This site on a Carrier domain-containing protein from Streptomyces poses a problem of mixed chemistry. Its largely helical surface sets leucine, isoleucine and tyrosine beside serines and charges of both signs, so a binder has to cover nonpolar side chains without stranding their polar neighbours.

Target sequence: MDARDSGVNRAQKQPSDADRLVVVITDAWEQVLGHHDFGLDDWFFDVGGDSLQLIRVHAILSRELPSWNITISDLYTYPSINDLIPVLSKEPEDGSAEEASAHAPA

Starting binder: SRREREERIIIIIINAIYEMIEEIIEFLRNNPGGDPRKLAELLSELEYLVELFIEELARMAARAAQ

Here is the predicted structure of the unmutated complex.
Amino acid sequence: MDARDSGVNRAQKQPSDADRLVVVITDAWEQVLGHHDFGLDDWFFDVGGDSLQLIRVHAILSRELPSWNITISDLYTYPSINDLIPVLSKEPEDGSAEEASAHAPA
Amino acid sequence: SRREREERIIIIIINAIYEMIEEIIEFLRNNPGGDPRKLAELLSELEYLVELFIEELARMAARAAQ
């Protein structure tokens, strides 16, 4: 019997989202940069990234993570994978963000 | 500020367009008579970047008219 399952049935979902985000973002960086010589705390521009590659990463992440509403500004402001993930985990998923977009001043 | 963020996004796109043009030039230098499919892909990406640029300018213009 695994004690982690016995009484706690909430908060565990966040680690699996973060794990998926790490995999998807790392894969996007590798695909665009053409190498995997970077860690989760490295800055994209320090490991060979440029503005074109940043936009290519954004295009991949928009396709793979459409419900997160990731912006080019997010990728520039949070230039490492570890910097970016907490921002994505906290903010873009709340129903207000989607509905605010839907009912914004059309 | 939102204005600074919008200006930063425009600069990123401009830099990306410049780098895309350099990539196309490098492709043509390294592949005389190069693969028409690869060239079409590169030009399509440049066209996408130009569309992004125009969209961001349109957003700035719409906000300035407010």

All structures and outcomes here are computed predictions rather than measurements, and real binding may differ.

Round 1 substitutes R5Q and R8L in the binder's first helix. The variant is predicted to bind about as well as the starting design, which remains the running best. Q5 nearly loses the arginine's contact with target S73, while L8 still lies against target Y76, suggesting that neither charge is essential.

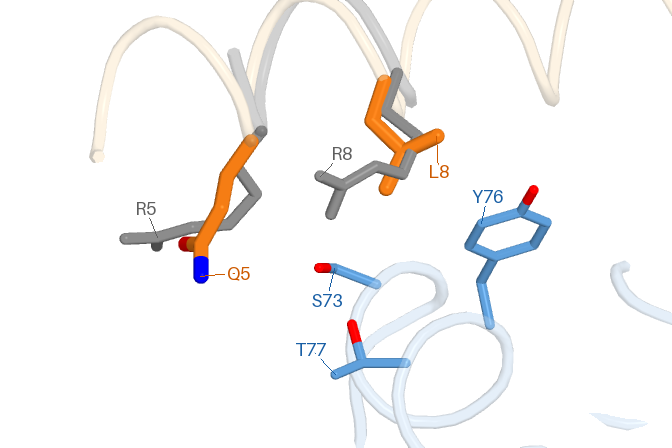
R5Q and R8L near target S73, Y76 and T77, with old side chains gray, new ones orange and target residues blue. In every panel, a dashed line is a polar contact in that particular model; some don't hold up in repeat predictions, and the text doesn't count them.

Following R8G and A16L in round 2, the binder is expected to bind far less tightly. Binder R8 had met target Y76, and A16 had sat against target S51, L52 and I55; the variant cannot be placed reliably. Leucine may crowd a close approach, or glycine may loosen the helix.

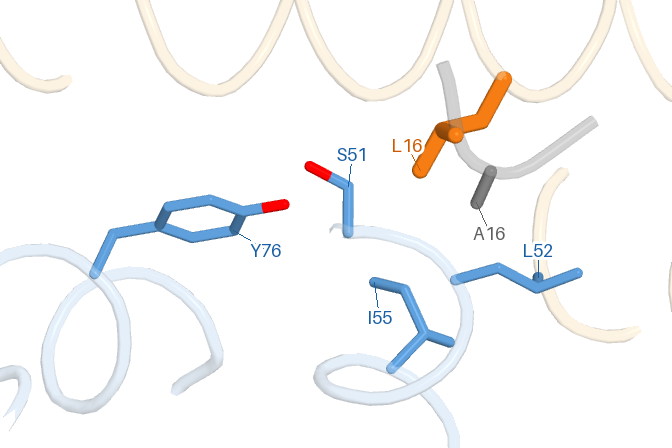
A16L beside target S51, L52, I55 and Y76.

What E19Q does to predicted binding in round 3 is essentially nothing. Binder E19 lies near the like-charged target D50 and hydrogen-bonds to the backbone of target S51 and L52. Glutamine replaces the repulsion with a hydrogen bond to D50 but gives up the bond to S51, changes that may cancel.

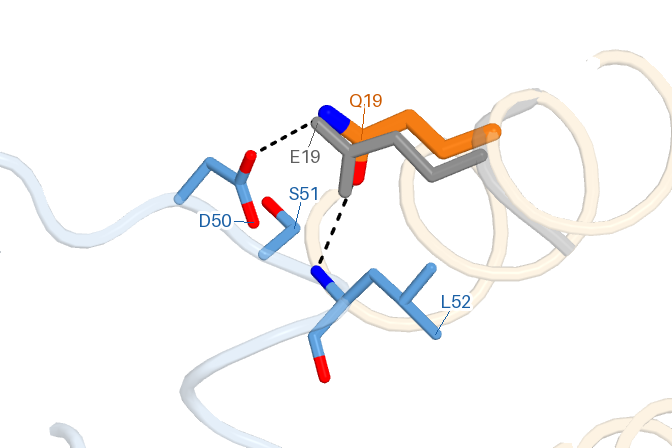
E19Q beside target D50, S51 and L52.

Round 4 pairs N15D with E19H, and predicted binding moves upward. Binder N15 only grazed target S51, whereas D15 rests against it and forms a hydrogen bond. H19 loses the glutamate's backbone hydrogen bonds but stays against target D50 and L52 without a negative charge. Either substitution could be responsible, and both enter the running best.

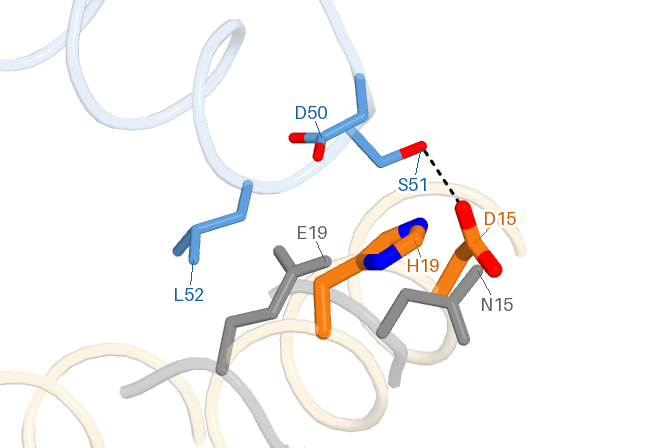
N15D and E19H with target D50, S51 and L52.

In round 5, R8A with M20I yields roughly equal predicted affinity, and neither is kept. Binder A8 still touches target Y76, and I20 preserves the methionine's contact with target L52. Shorter nonpolar side chains seem adequate for both contacts.

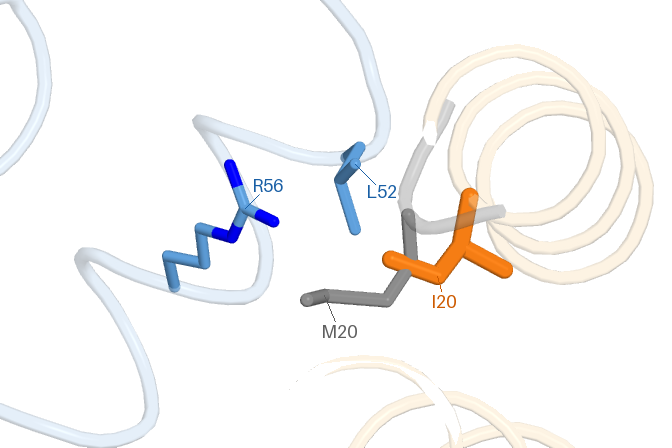
M20I near target L52 and R56.

The I12T and I13W variant of round 6 is predicted to be a far weaker binder than the running best. Binder I12 had rested on target Y76 and I13 had brushed target I55, but no dependable arrangement now emerges. Polarity at 12 or bulk at 13 could be the cause.

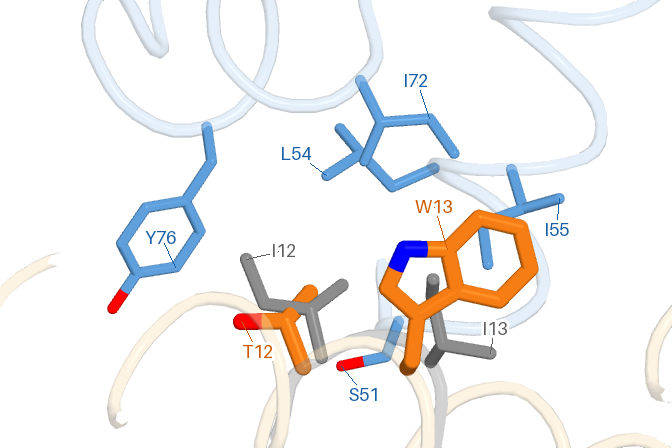
I12T and I13W laid onto the earlier design's pose, with target S51, L54, I55, I72 and Y76.

Following R5Y and H19F in round 7, the binder is expected to hold the target less tightly. Binder position 5 has no lasting contact before or after, and F19 meets target D50 and L52 as histidine did. The contacts leave the loss unexplained, though phenylalanine offers the aspartate no polar partner.

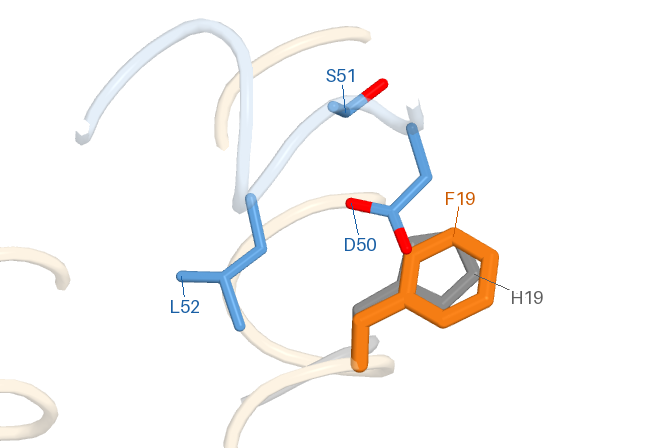
H19F beside target D50, S51 and L52.

Round 8 brings I12F and I21T, which do essentially nothing to computed binding and are not retained. Binder F12 extends from target Y76 to F45, S51, L54, I55 and I72, and the backbone of binder A16 gains a hydrogen bond to target S51. Binder position 21 makes no consistent contact either way. The wider packing may add little, or T21 may offset it by destabilizing the helix.

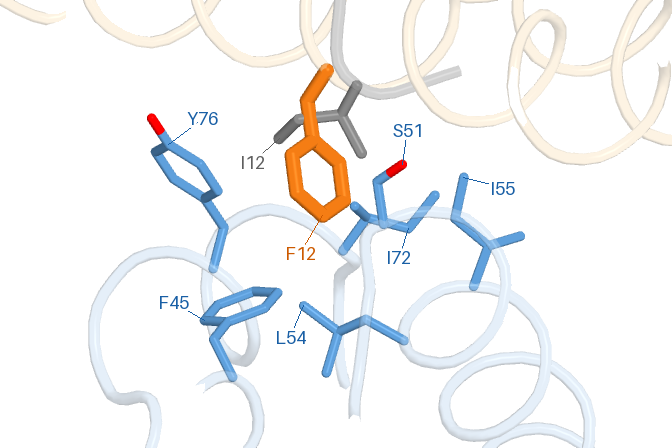
I12F among target F45, S51, L54, I55, I72 and Y76.

Round 9 combines I12M and D15T, and the predicted direction is downward. Binder M12 keeps target Y76 and adds S51 and L54, while binder I9 also reaches Y76. T15 still touches target S51 but lacks the aspartate's hydrogen bond. That loss is a plausible cause, although methionine may contribute.

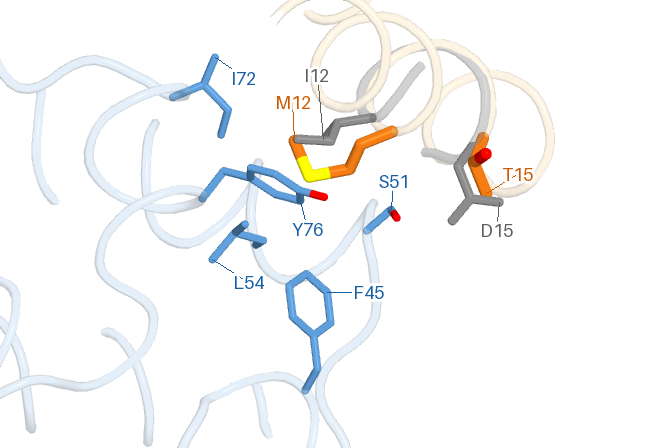
I12M and D15T with target F45, S51, L54, I72 and Y76.

In round 10, H19Y gives a large loss of predicted affinity. Binder H19 had lain against target D50 and L52; with tyrosine, the binder's placement becomes uncertain. The larger ring may fit poorly here, which would also accord with the decline of the phenylalanine variant.

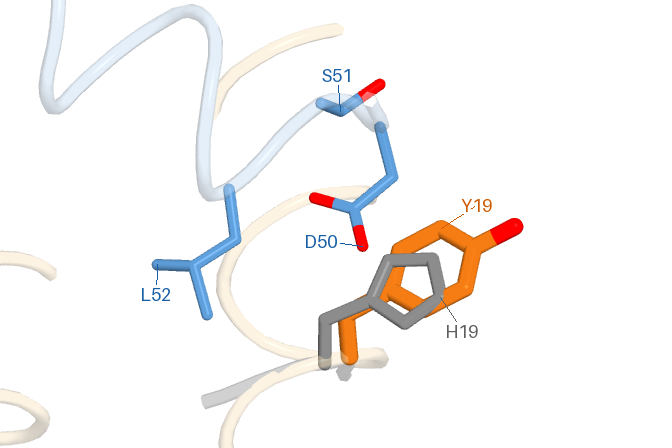
H19Y beside target D50, S51 and L52.

The H19S and M20Q variant of round 11 is modelled as a weaker binder than the running best. Binder S19 retains target L52 but loses D50, while Q20 trades packing against target L52 for a hydrogen bond to target R56. The new bond apparently fails to repay the lost contacts, though the two substitutions cannot be separated.

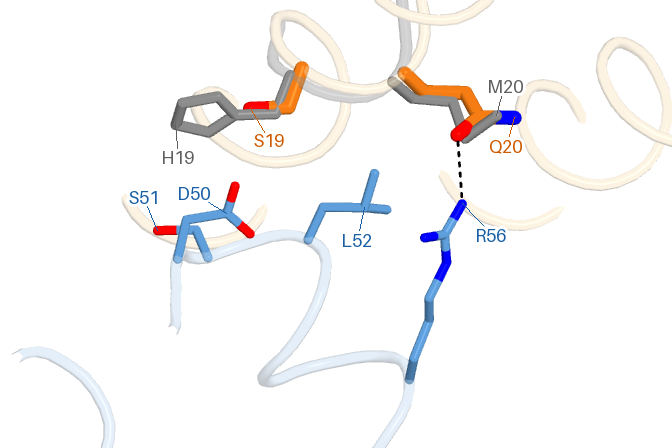
H19S and M20Q with target D50, S51, L52 and R56.

Following I9L in round 12, the binder is expected to bind more tightly. Binder position 9 shifts its contact from target S73 to I72. Moving the side chain's branch outward probably lets it reach a nonpolar partner better suited to it than serine. L9 joins D15 and H19 in the running best.

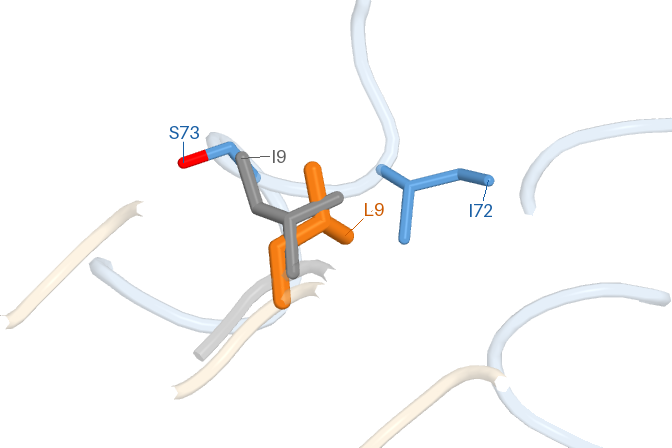
I9L beside target I72 and S73.

What L52K, in the binder's second helix, does to predicted binding in round 13 is reduce it sharply. Binder L52 had leaned on target I55; lysine loses that contact and only skims target I72. A charge is probably costly against these two hydrocarbon side chains.

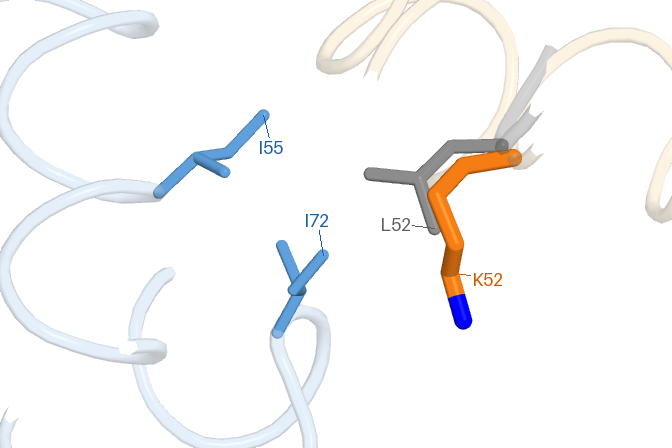
Binder L52K near target I55 and I72.

Round 14 makes M20W, and predicted binding moves steeply downward. Binder M20 had covered target L52, whereas W20 meets target I55 and I72 in a different binding arrangement. The indole may be too large for a space that accepts methionine or isoleucine.

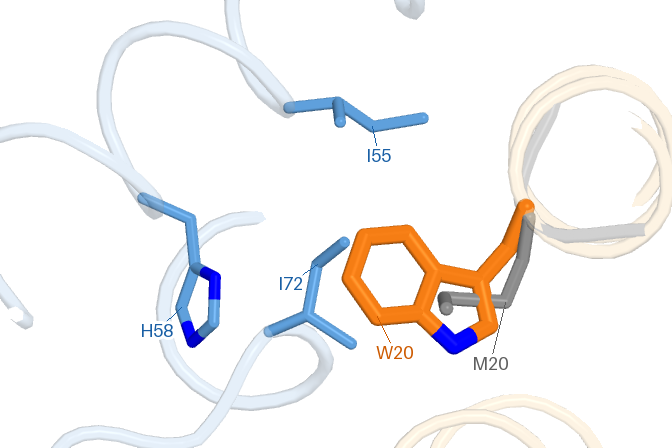
M20W with target I55, H58 and I72, the old binder laid onto the new pose.

In round 15, H19R with L49A gives a gain in predicted affinity. Binder R19 keeps the packing against target D50 and L52, adding a salt bridge to D50 and a hydrogen bond to target S51. On the second helix, A49 largely withdraws from target I55. Binder R5, L9 and I12 gain contacts with target Y76, S73 and S51, respectively. Charge pairing is an attractive explanation, but the smaller alanine may also let the binder settle differently. Both substitutions are carried forward.

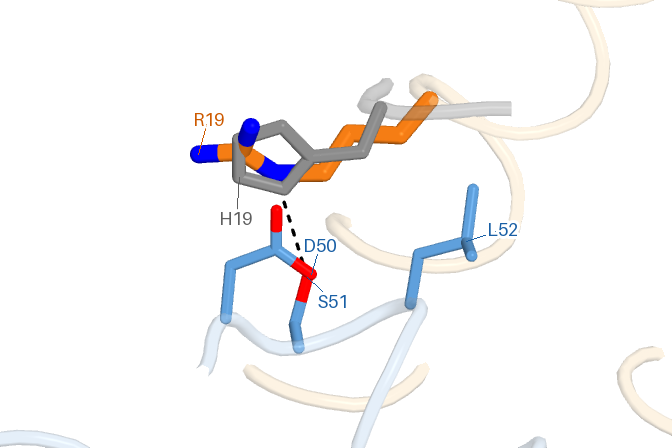
H19R beside target D50, S51 and L52.

The L9Q and A49G variant of round 16 is predicted to bind far more weakly than the running best. Binder L9 had spanned target I72, S73 and Y76, with A49 just brushing target I55; the variant finds no reliable placement. Glutamine may spoil the nonpolar contact, and glycine may weaken the second helix.

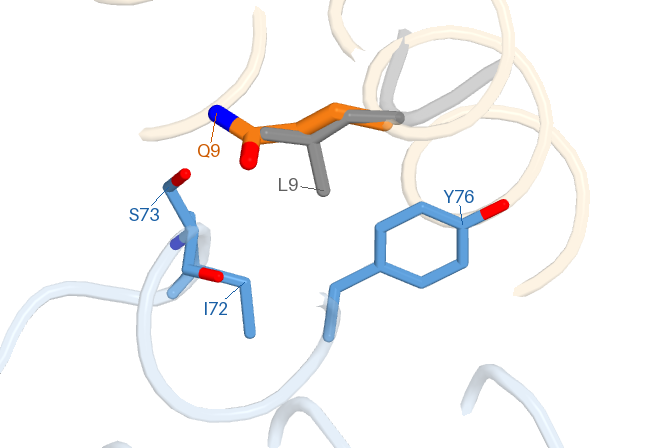
L9Q laid onto the earlier design's pose, with target I72, S73 and Y76.

The best design overall comes from round 15 and carries I9L, N15D, E19R and L49A. It is predicted to bind far better than the start, and its interface is modelled with confidence.

Final binder: SRREREERLIIIIIDAIYRMIEEIIEFLRNNPGGDPRKLAELLSELEYAVELFIEELARMAARAAQ

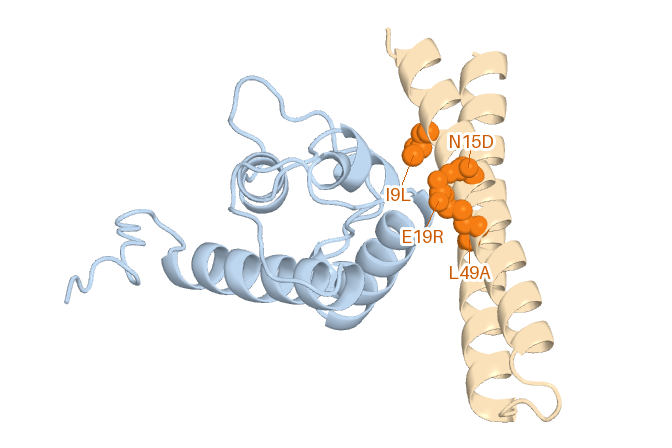
The whole final complex, with the target pale blue, the binder pale orange and side chains that differ from the start as orange spheres.

The predictions favor a binder that covers the target's L52, I55, I72 and Y76 with nonpolar side chains. On the binder, that means leucine at 9 and 52, isoleucine or possibly phenylalanine at 12, and methionine or isoleucine at 20. Around target D50 and S51, they favor binder D15 as a hydrogen-bond acceptor, a small A16 and a positive R19, although each is judged only alongside another substitution. Binder E23 and E45 form salt bridges with target R56, and binder Y48 packs against target I55 and hydrogen-bonds to target H58 and S62; these three positions remain untested.

Binder positions 5 and 8 appear fairly tolerant, and 49 accepts alanine. The predictions argue most directly against tyrosine at binder position 19, tryptophan at 20 and lysine at 52. Paired substitutions also caution against polar residues at 9 and 12, added bulk at 13 and 16, and glycine in either helix. Wider contact alone does not ensure better predicted binding, which seems to depend more on matching each side chain's size and polarity to the patch it faces.